Interviewer: The target is a DUF3243 domain-containing protein from Bacillota, with this sequence: MLQFGQITTQIANWDNWKKFLGQAVEYANELGVPKERISALAQQAGDILASSVPTANPEQQTLKELWQVANEQEKQTLATLMTKLVSGR

The starting minibinder is: HPVNFARNVAEVLIEVARKNPGKKRIQETLAKATEYLLLGFAAYAHVMSEGDQDEIVEVFADVIKEIANPNARKAAQKSLDEFKEFLRRFRAQ

Structure prediction before any mutation:
Amino acid sequence: MLQFGQITTQIANWDNWKKFLGQAVEYANELGVPKERISALAQQAGDILASSVPTANPEQQTLKELWQVANEQEKQTLATLMTKLVSGR
Amino acid sequence: HPVNFARNVAEVLIEVARKNPGKKRIQETLAKATEYLLLGFAAYAHVMSEGDQDEIVEVFADVIKEIANPNARKAAQKSLDEFKEFLRRFRAQ
């Protein structure tokens, strides 16, 4: 079981972060949450991360910079692409 | 606003819990999803006020009340208790 005090260190690595998010998306799929709803929630999370959270690696920094220049439709597309990337679906 | 995100995600989880009270696999997945979401909020505690952090606790307490399977509910409650302990230590730093 992951300890709550260790989670920040574990998600600093890009591969571990993708695995963490991929498992979250897999749970949402197992619960029957529609892909559009998953993407909408991912967009909300992206807004929080981009506005308030220092990035932990160069890949997150690039994603944050893309998010910061994106309009709302482009953010929705980025959220959808990220969901596909971490889930393979 | 992390609290708004938490409320939106909790609404989805509560709906799933209410629609599937006899579905043991779904109930177990709700508990695992709760754990992963709380781990996510713990990783980003530094962007929330103490009041927002307390609201996250209340939001997920509401989710846990809706989990019908006793073992899944206990597992989710353990995750919430661990999140509360994490917040206590975080705030003490």
């Amino acid at each position: 079981m992951l300890q709550f005090g260790q989670i920040t260190t574990q998600i600093a690595n890009w591969d571990n972060w993708k695995k963490f998010l991929g498992q979250a998306v897999e749970y949402a799929n197992e619960l029957g949450v529609p892909k559009e709803r998953i993407s909408a929630l991912a967009q909300q999370a992206g807004d929080i991360l981009a506005s308030s959270v220092p990035t932990a690696n160069p890949e997150q920094q690039t994603l944050k910079e893309l998010w910061q220049v994106a309009n709302e439709q482009e953010k929705q597309t980025l959220a959808t692409l990220m969901t596909k990337l971490v889930s393979g679906r | 606003h992390p609290v708004n995100f938490a409320r939106n995600v909790a609404e989805v989880l509560i709906e799933v819990a209410r629609k599937n009270p006899g579905k043991k696999r779904i109930q177990e997945t709700l508990a695992k999803a709760t754990e992963y979401l709380l781990l996510g909020f713990a990783a980003y505690a530094h962007v929330m006020s103490e009041g927002d952090q307390d609201e996250i606790v209340e939001v997920f307490a509401d989710v846990i009340k809706e989990i019908a399977n006793p073992n899944a509910r206990k597992a989710a409650q353990k995750s919430l208790d661990e999140f509360k302990e994490f917040l206590r230590r975080f705030r003490a730093q």

All structures and binding effects here are computed predictions, not laboratory measurements.

What happens when the binder changes tyrosine 36 to histidine?

Designer: That is predicted to be very harmful, so the starting design stays the parent sequence. Histidine keeps tyrosine's contacts with target Phe20, Gln23 and Tyr27, adding Ala24 and a hydrogen bond to the Phe20 backbone. Binder Tyr44 loses target Ile11, but the local contacts don't explain the penalty.

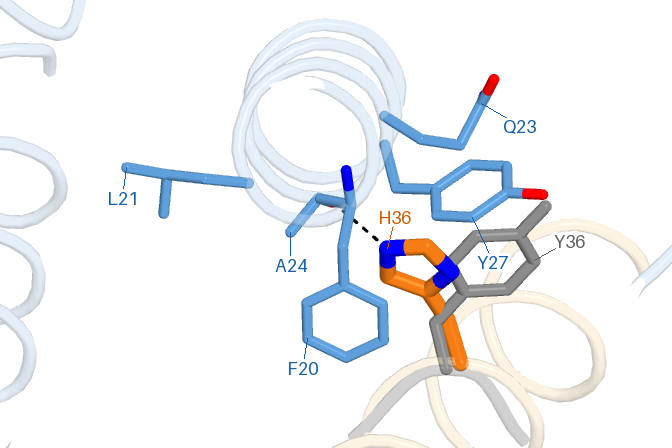
Tyrosine 36 (gray) to histidine (orange), with target Phe20, Gln23 and Tyr27 (blue). The close-ups each come from a single predicted structure, whose polar contacts are dashed; the description keeps to bonds found in a majority of the models.

Interviewer: What about alanine 43 to lysine with tyrosine 44 to phenylalanine?

Designer: This helix 2 pair is predicted to be harmful. Alanine rests against target Ile7, which lysine only grazes. Phenylalanine trades target Ile11 and Val53 for Ala12 and Ile48. A charge may suit this nonpolar patch poorly, though either change could be responsible.

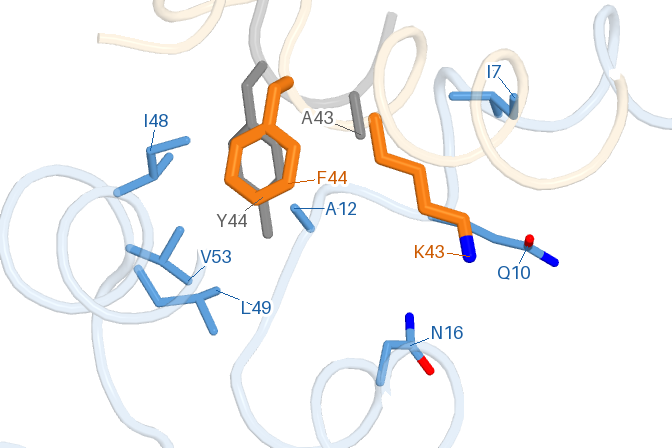
Alanine 43 to lysine and tyrosine 44 to phenylalanine, with target Ile7, Ile48 and Leu49.

Interviewer: And asparagine 8 to aspartate with leucine 39 to lysine?

Designer: The prediction is harmful. Position 8, in helix 1, keeps its hydrogen bond to target Gln44. Lysine, in helix 2, bonds to the target's Leu2 backbone but gives up Ile7 and Phe20, probably a poor exchange for leucine's hydrophobic packing.

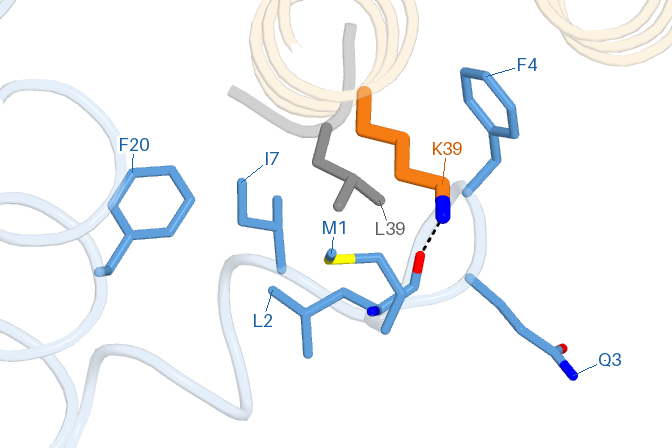
Leucine 39 to lysine, with target Leu2, Phe4, Ile7 and Phe20.

Interviewer: How does isoleucine 26 to valine fare with valine 47 to serine?

Designer: It is predicted to be very harmful, and no reliable complex emerges. In the parent sequence, Ile26 in helix 2 brushes target Leu31, while Val47 in a loop meets target Ser52. Both changes remove nonpolar surface, but their effects can't be separated.

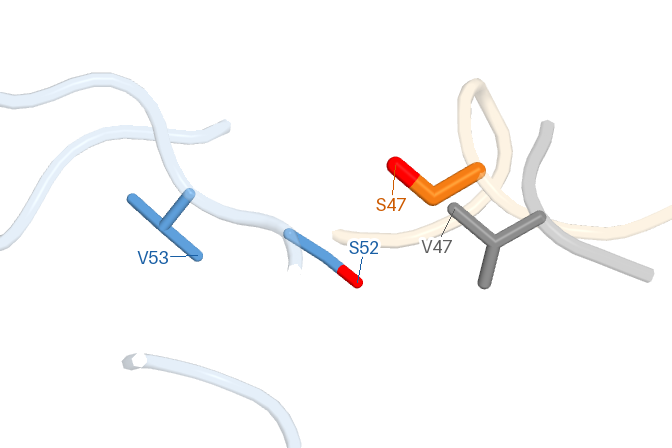
Valine 47 to serine, with target Ser52 and Val53.

Interviewer: What does valine 16 to phenylalanine do?

Designer: A strongly harmful effect is predicted. This helix 1 position leaves target Leu31 for Gly32 and Val33, while binder Ala43 and Tyr44 lose target Ile7 and Ile11, respectively. The bulky ring may shift the whole binder.

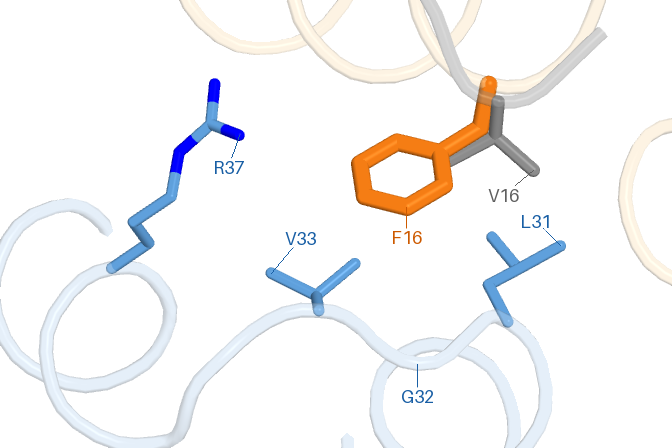
Valine 16 to phenylalanine, with target Leu31, Gly32 and Val33.

Interviewer: Suppose tyrosine 36 to histidine comes with valine 47 to alanine?

Designer: That variant is predicted to be very harmful. Histidine forms a hydrogen bond with target Tyr27 but loses Phe20, and alanine hardly reaches target Ser52. Binder Tyr44 also leaves target Ile11 and Leu49, suggesting a wider disturbance.

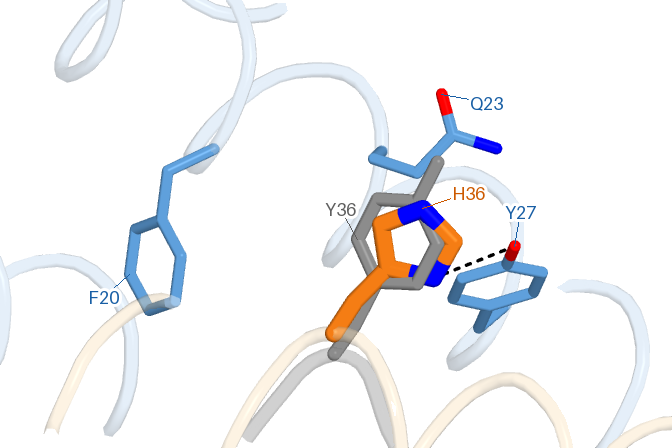
Tyrosine 36 to histidine, with target Phe20, Gln23 and Tyr27.

Interviewer: And valine 47 to alanine alone?

Designer: By itself, it is still predicted to be very harmful. Its contact with target Ser52 fades, and binder Tyr44 moves from target Ile11 and Leu49 to Ile48 and Ser52. Valine's branched side chain may help position that tyrosine in this parent sequence.

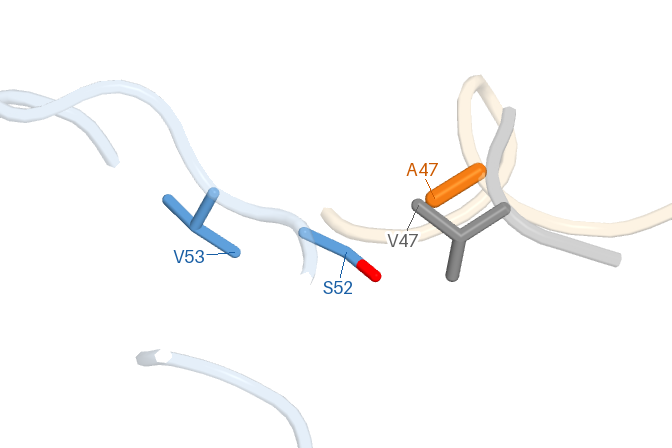
Valine 47 to alanine, with target Ser52 and Val53.

Interviewer: What comes of alanine 33 to lysine?

Designer: The change is predicted to be severely harmful, leaving no dependable binding arrangement. Alanine, in helix 2, lies just within reach of target Tyr27 and Leu31. There is probably too little room there for a long, charged side chain.

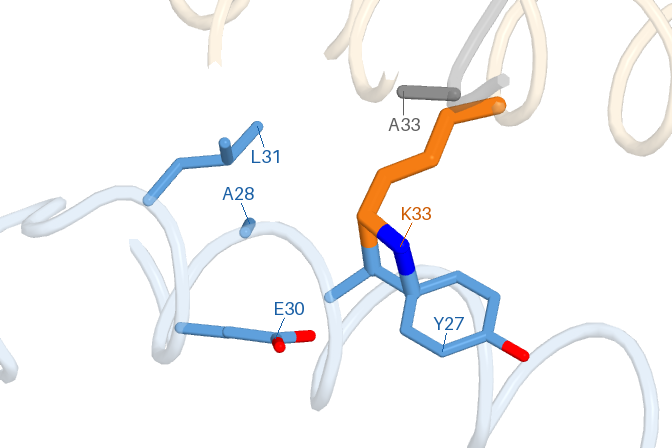
Alanine 33 to lysine, with target Tyr27 and Leu31.

Interviewer: How about leucine 39 to tyrosine plus tyrosine 44 to leucine?

Designer: Together they are predicted to be harmful. Position 39 loses target Leu2 but retains Phe4, Ile7 and Phe20. Position 44 exchanges target Ile11, Leu49 and Val53 for Trp17 and Ile48. That larger rearrangement may be the cost, although neither change is isolated.

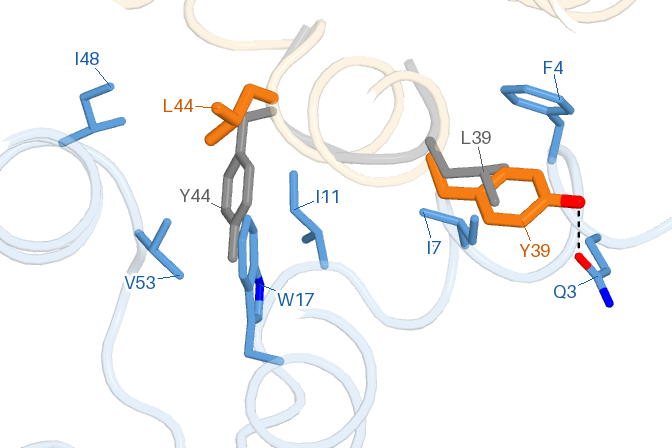
Leucine 39 to tyrosine and tyrosine 44 to leucine, with target Phe4, Ile11 and Trp17.

Interviewer: And valine 16 to tryptophan with alanine 43 to serine?

Designer: This variant is predicted to be harmful. Tryptophan keeps target Leu31, bonds to its backbone and reaches Val33 and Pro34. However, serine only skims target Ile7 and its surroundings, and binder Tyr44 loses target Ile11 and Leu49. Those losses may outweigh the gains.

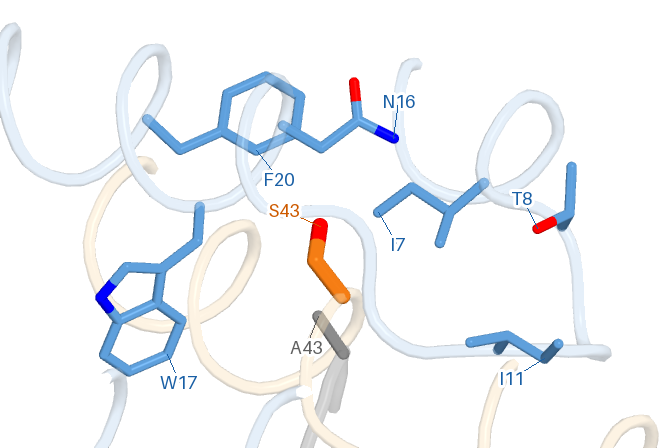
Alanine 43 to serine, with target Ile7, Trp17 and Phe20.

Interviewer: What if alanine 43 to methionine accompanies valine 47 to asparagine?

Designer: The expected effect is harmful. Methionine extends from target Ile7 to Ile11 and Phe20, and asparagine stays against target Ser52. Meanwhile, binder Leu39 loses target Phe20, and binder Tyr44 loses target Ile11 and Leu49. Methionine may simply displace its neighbours.

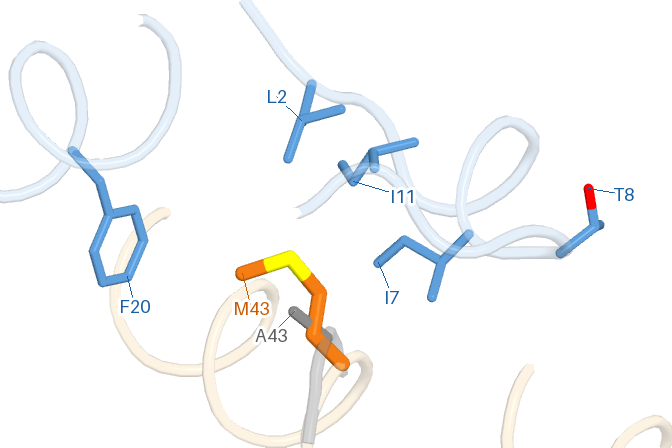
Alanine 43 to methionine, with target Ile7, Ile11 and Phe20.

Interviewer: How does valine 9 to methionine turn out?

Designer: It is predicted to be very harmful, and the binder can't be placed with confidence. Valine in helix 1 sits against target Leu41, a fit that may leave no space for a longer side chain, even a hydrophobic one.

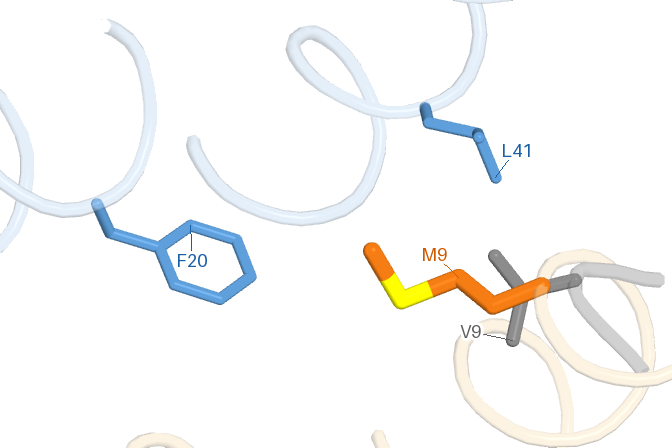
Valine 9 to methionine, with target Phe20 and Leu41.

Interviewer: And threonine 29 to glutamate?

Designer: The prediction is strongly harmful, with no trustworthy complex, so the parent sequence is still the starting one. Threonine in helix 2 touches target Tyr27 and Leu31 and hydrogen-bonds to Glu30. Glutamate removes that hydroxyl and plausibly repels Glu30.

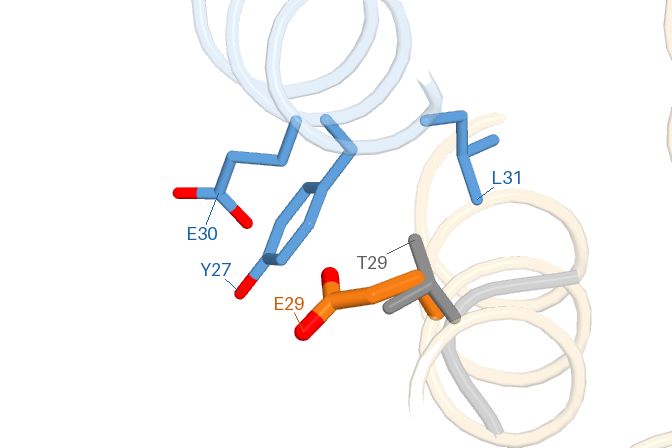
Threonine 29 to glutamate, with target Tyr27, Glu30 and Leu31.

Interviewer: What about phenylalanine 86 to tryptophan?

Designer: That is predicted to be helpful, and it enters the parent sequence. Phenylalanine in helix 4 lies against target Phe4 and Gly5. Tryptophan stays on Phe4 and adds a hydrogen bond to its backbone, presumably through the ring NH that phenylalanine lacks. Binder Tyr44 gains a hydrogen bond to target Trp17, which may contribute, while binder Val47 loses target Ser52.

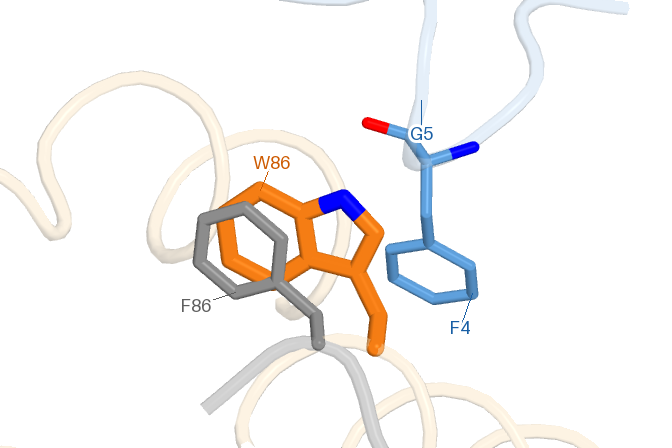
Phenylalanine 86 to tryptophan, with target Phe4 and Gly5.

Interviewer: And glutamate 35 to aspartate with tyrosine 36 to histidine?

Designer: The pair is predicted to be helpful, and both join Trp86 in the parent sequence. Position 35, in helix 2, shifts a faint contact from target Met1 to Phe4. Histidine preserves contacts with target Phe20, Gln23, Ala24 and Tyr27 and bonds to the Phe20 backbone. That bond also appears in the harmful histidine-only variant, so it can't explain the reversal. The difference may depend on binder Asp35, Trp86 or both.

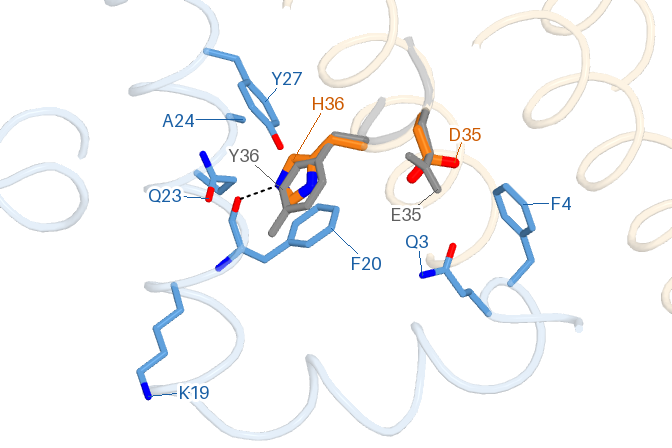
Glutamate 35 to aspartate and tyrosine 36 to histidine, with target Phe4, Phe20 and Tyr27.

Interviewer: What follows from valine 47 to alanine with tryptophan 86 to phenylalanine?

Designer: They are predicted to be harmless but bring no gain, so the parent sequence stands. Alanine loosens the contact with target Val53, and phenylalanine keeps target Phe4 and Gly5 without the backbone bond. Earlier variants would suggest a penalty, and the contacts don't explain its absence.

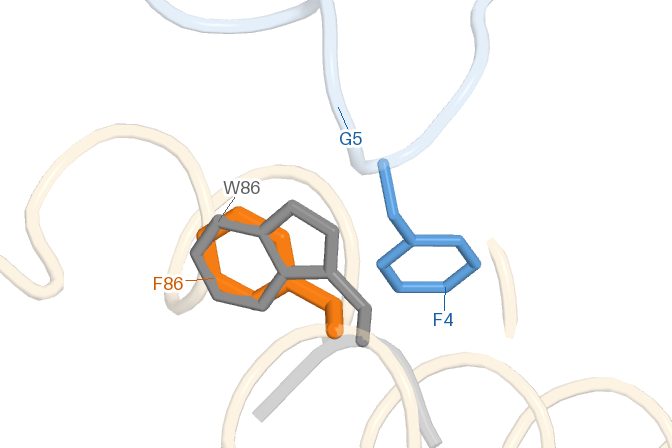
Tryptophan 86 to phenylalanine, with target Phe4 and Gly5.

Interviewer: How about leucine 38 to methionine with leucine 39 to tyrosine?

Designer: The predicted effect is neutral, and neither is kept. Both helix 2 positions hold their target partners: Phe4 for methionine, and Gln3, Phe4, Ile7 and Phe20 for tyrosine. This patch seems to accept other large, mostly nonpolar residues, although binder Trp86 loses its hydrogen bond.

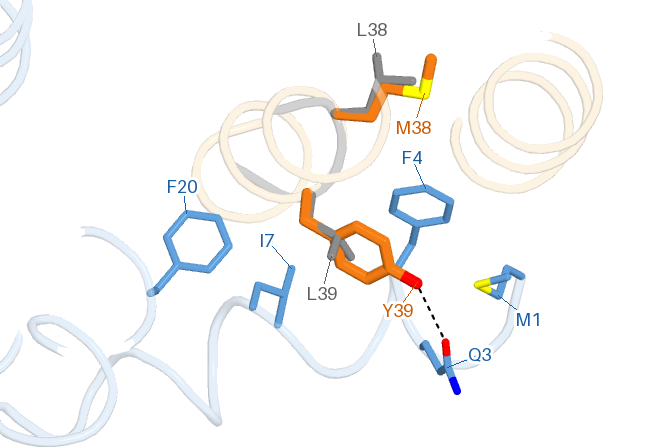
Leucine 38 to methionine and leucine 39 to tyrosine, with target Phe4, Ile7 and Phe20.

Interviewer: Which design ranks best overall?

Designer: The one carrying Asp35, His36 and Trp86, which has a confidently modelled interface and is predicted to bind far better than the start: HPVNFARNVAEVLIEVARKNPGKKRIQETLAKATDHLLLGFAAYAHVMSEGDQDEIVEVFADVIKEIANPNARKAAQKSLDEFKEWLRRFRAQ

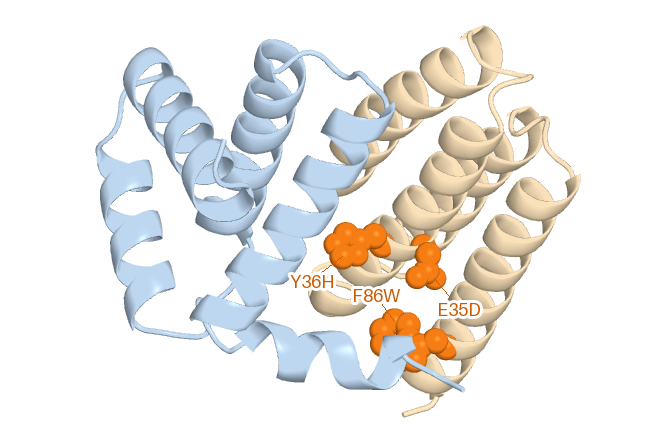
The final complex, with the target pale blue, the binder pale orange and changed side chains as orange spheres.

Interviewer: What does this target want from a binder?

Designer: The predictions favor a broad hydrophobic face with well-placed hydrogen bonds. In helix 1, binder Phe5 covers target Leu41 and Ile48, with compact valines preferred at 9 and 16, against target Leu41 and Leu31. In helix 2, they favor threonine at 29 beside target Glu30, small residues at 33 and 43, large nonpolar ones at 38 and 39 around target Phe4, and tyrosine at 44 reaching target Ile11, Trp17 and Leu49.

Other preferences depend on context. Position 86 suits an aromatic ring against target Phe4, with tryptophan helpful in the starting design. Binder His36 is favored only alongside Asp35 and Trp86, and valine is the safer choice at 47. The predictions discourage extra bulk at binder positions 9 and 16, glutamate at 29 and lysine at 33. Less certainly, since these changes come paired with others, they also discourage lysine at 39 or 43.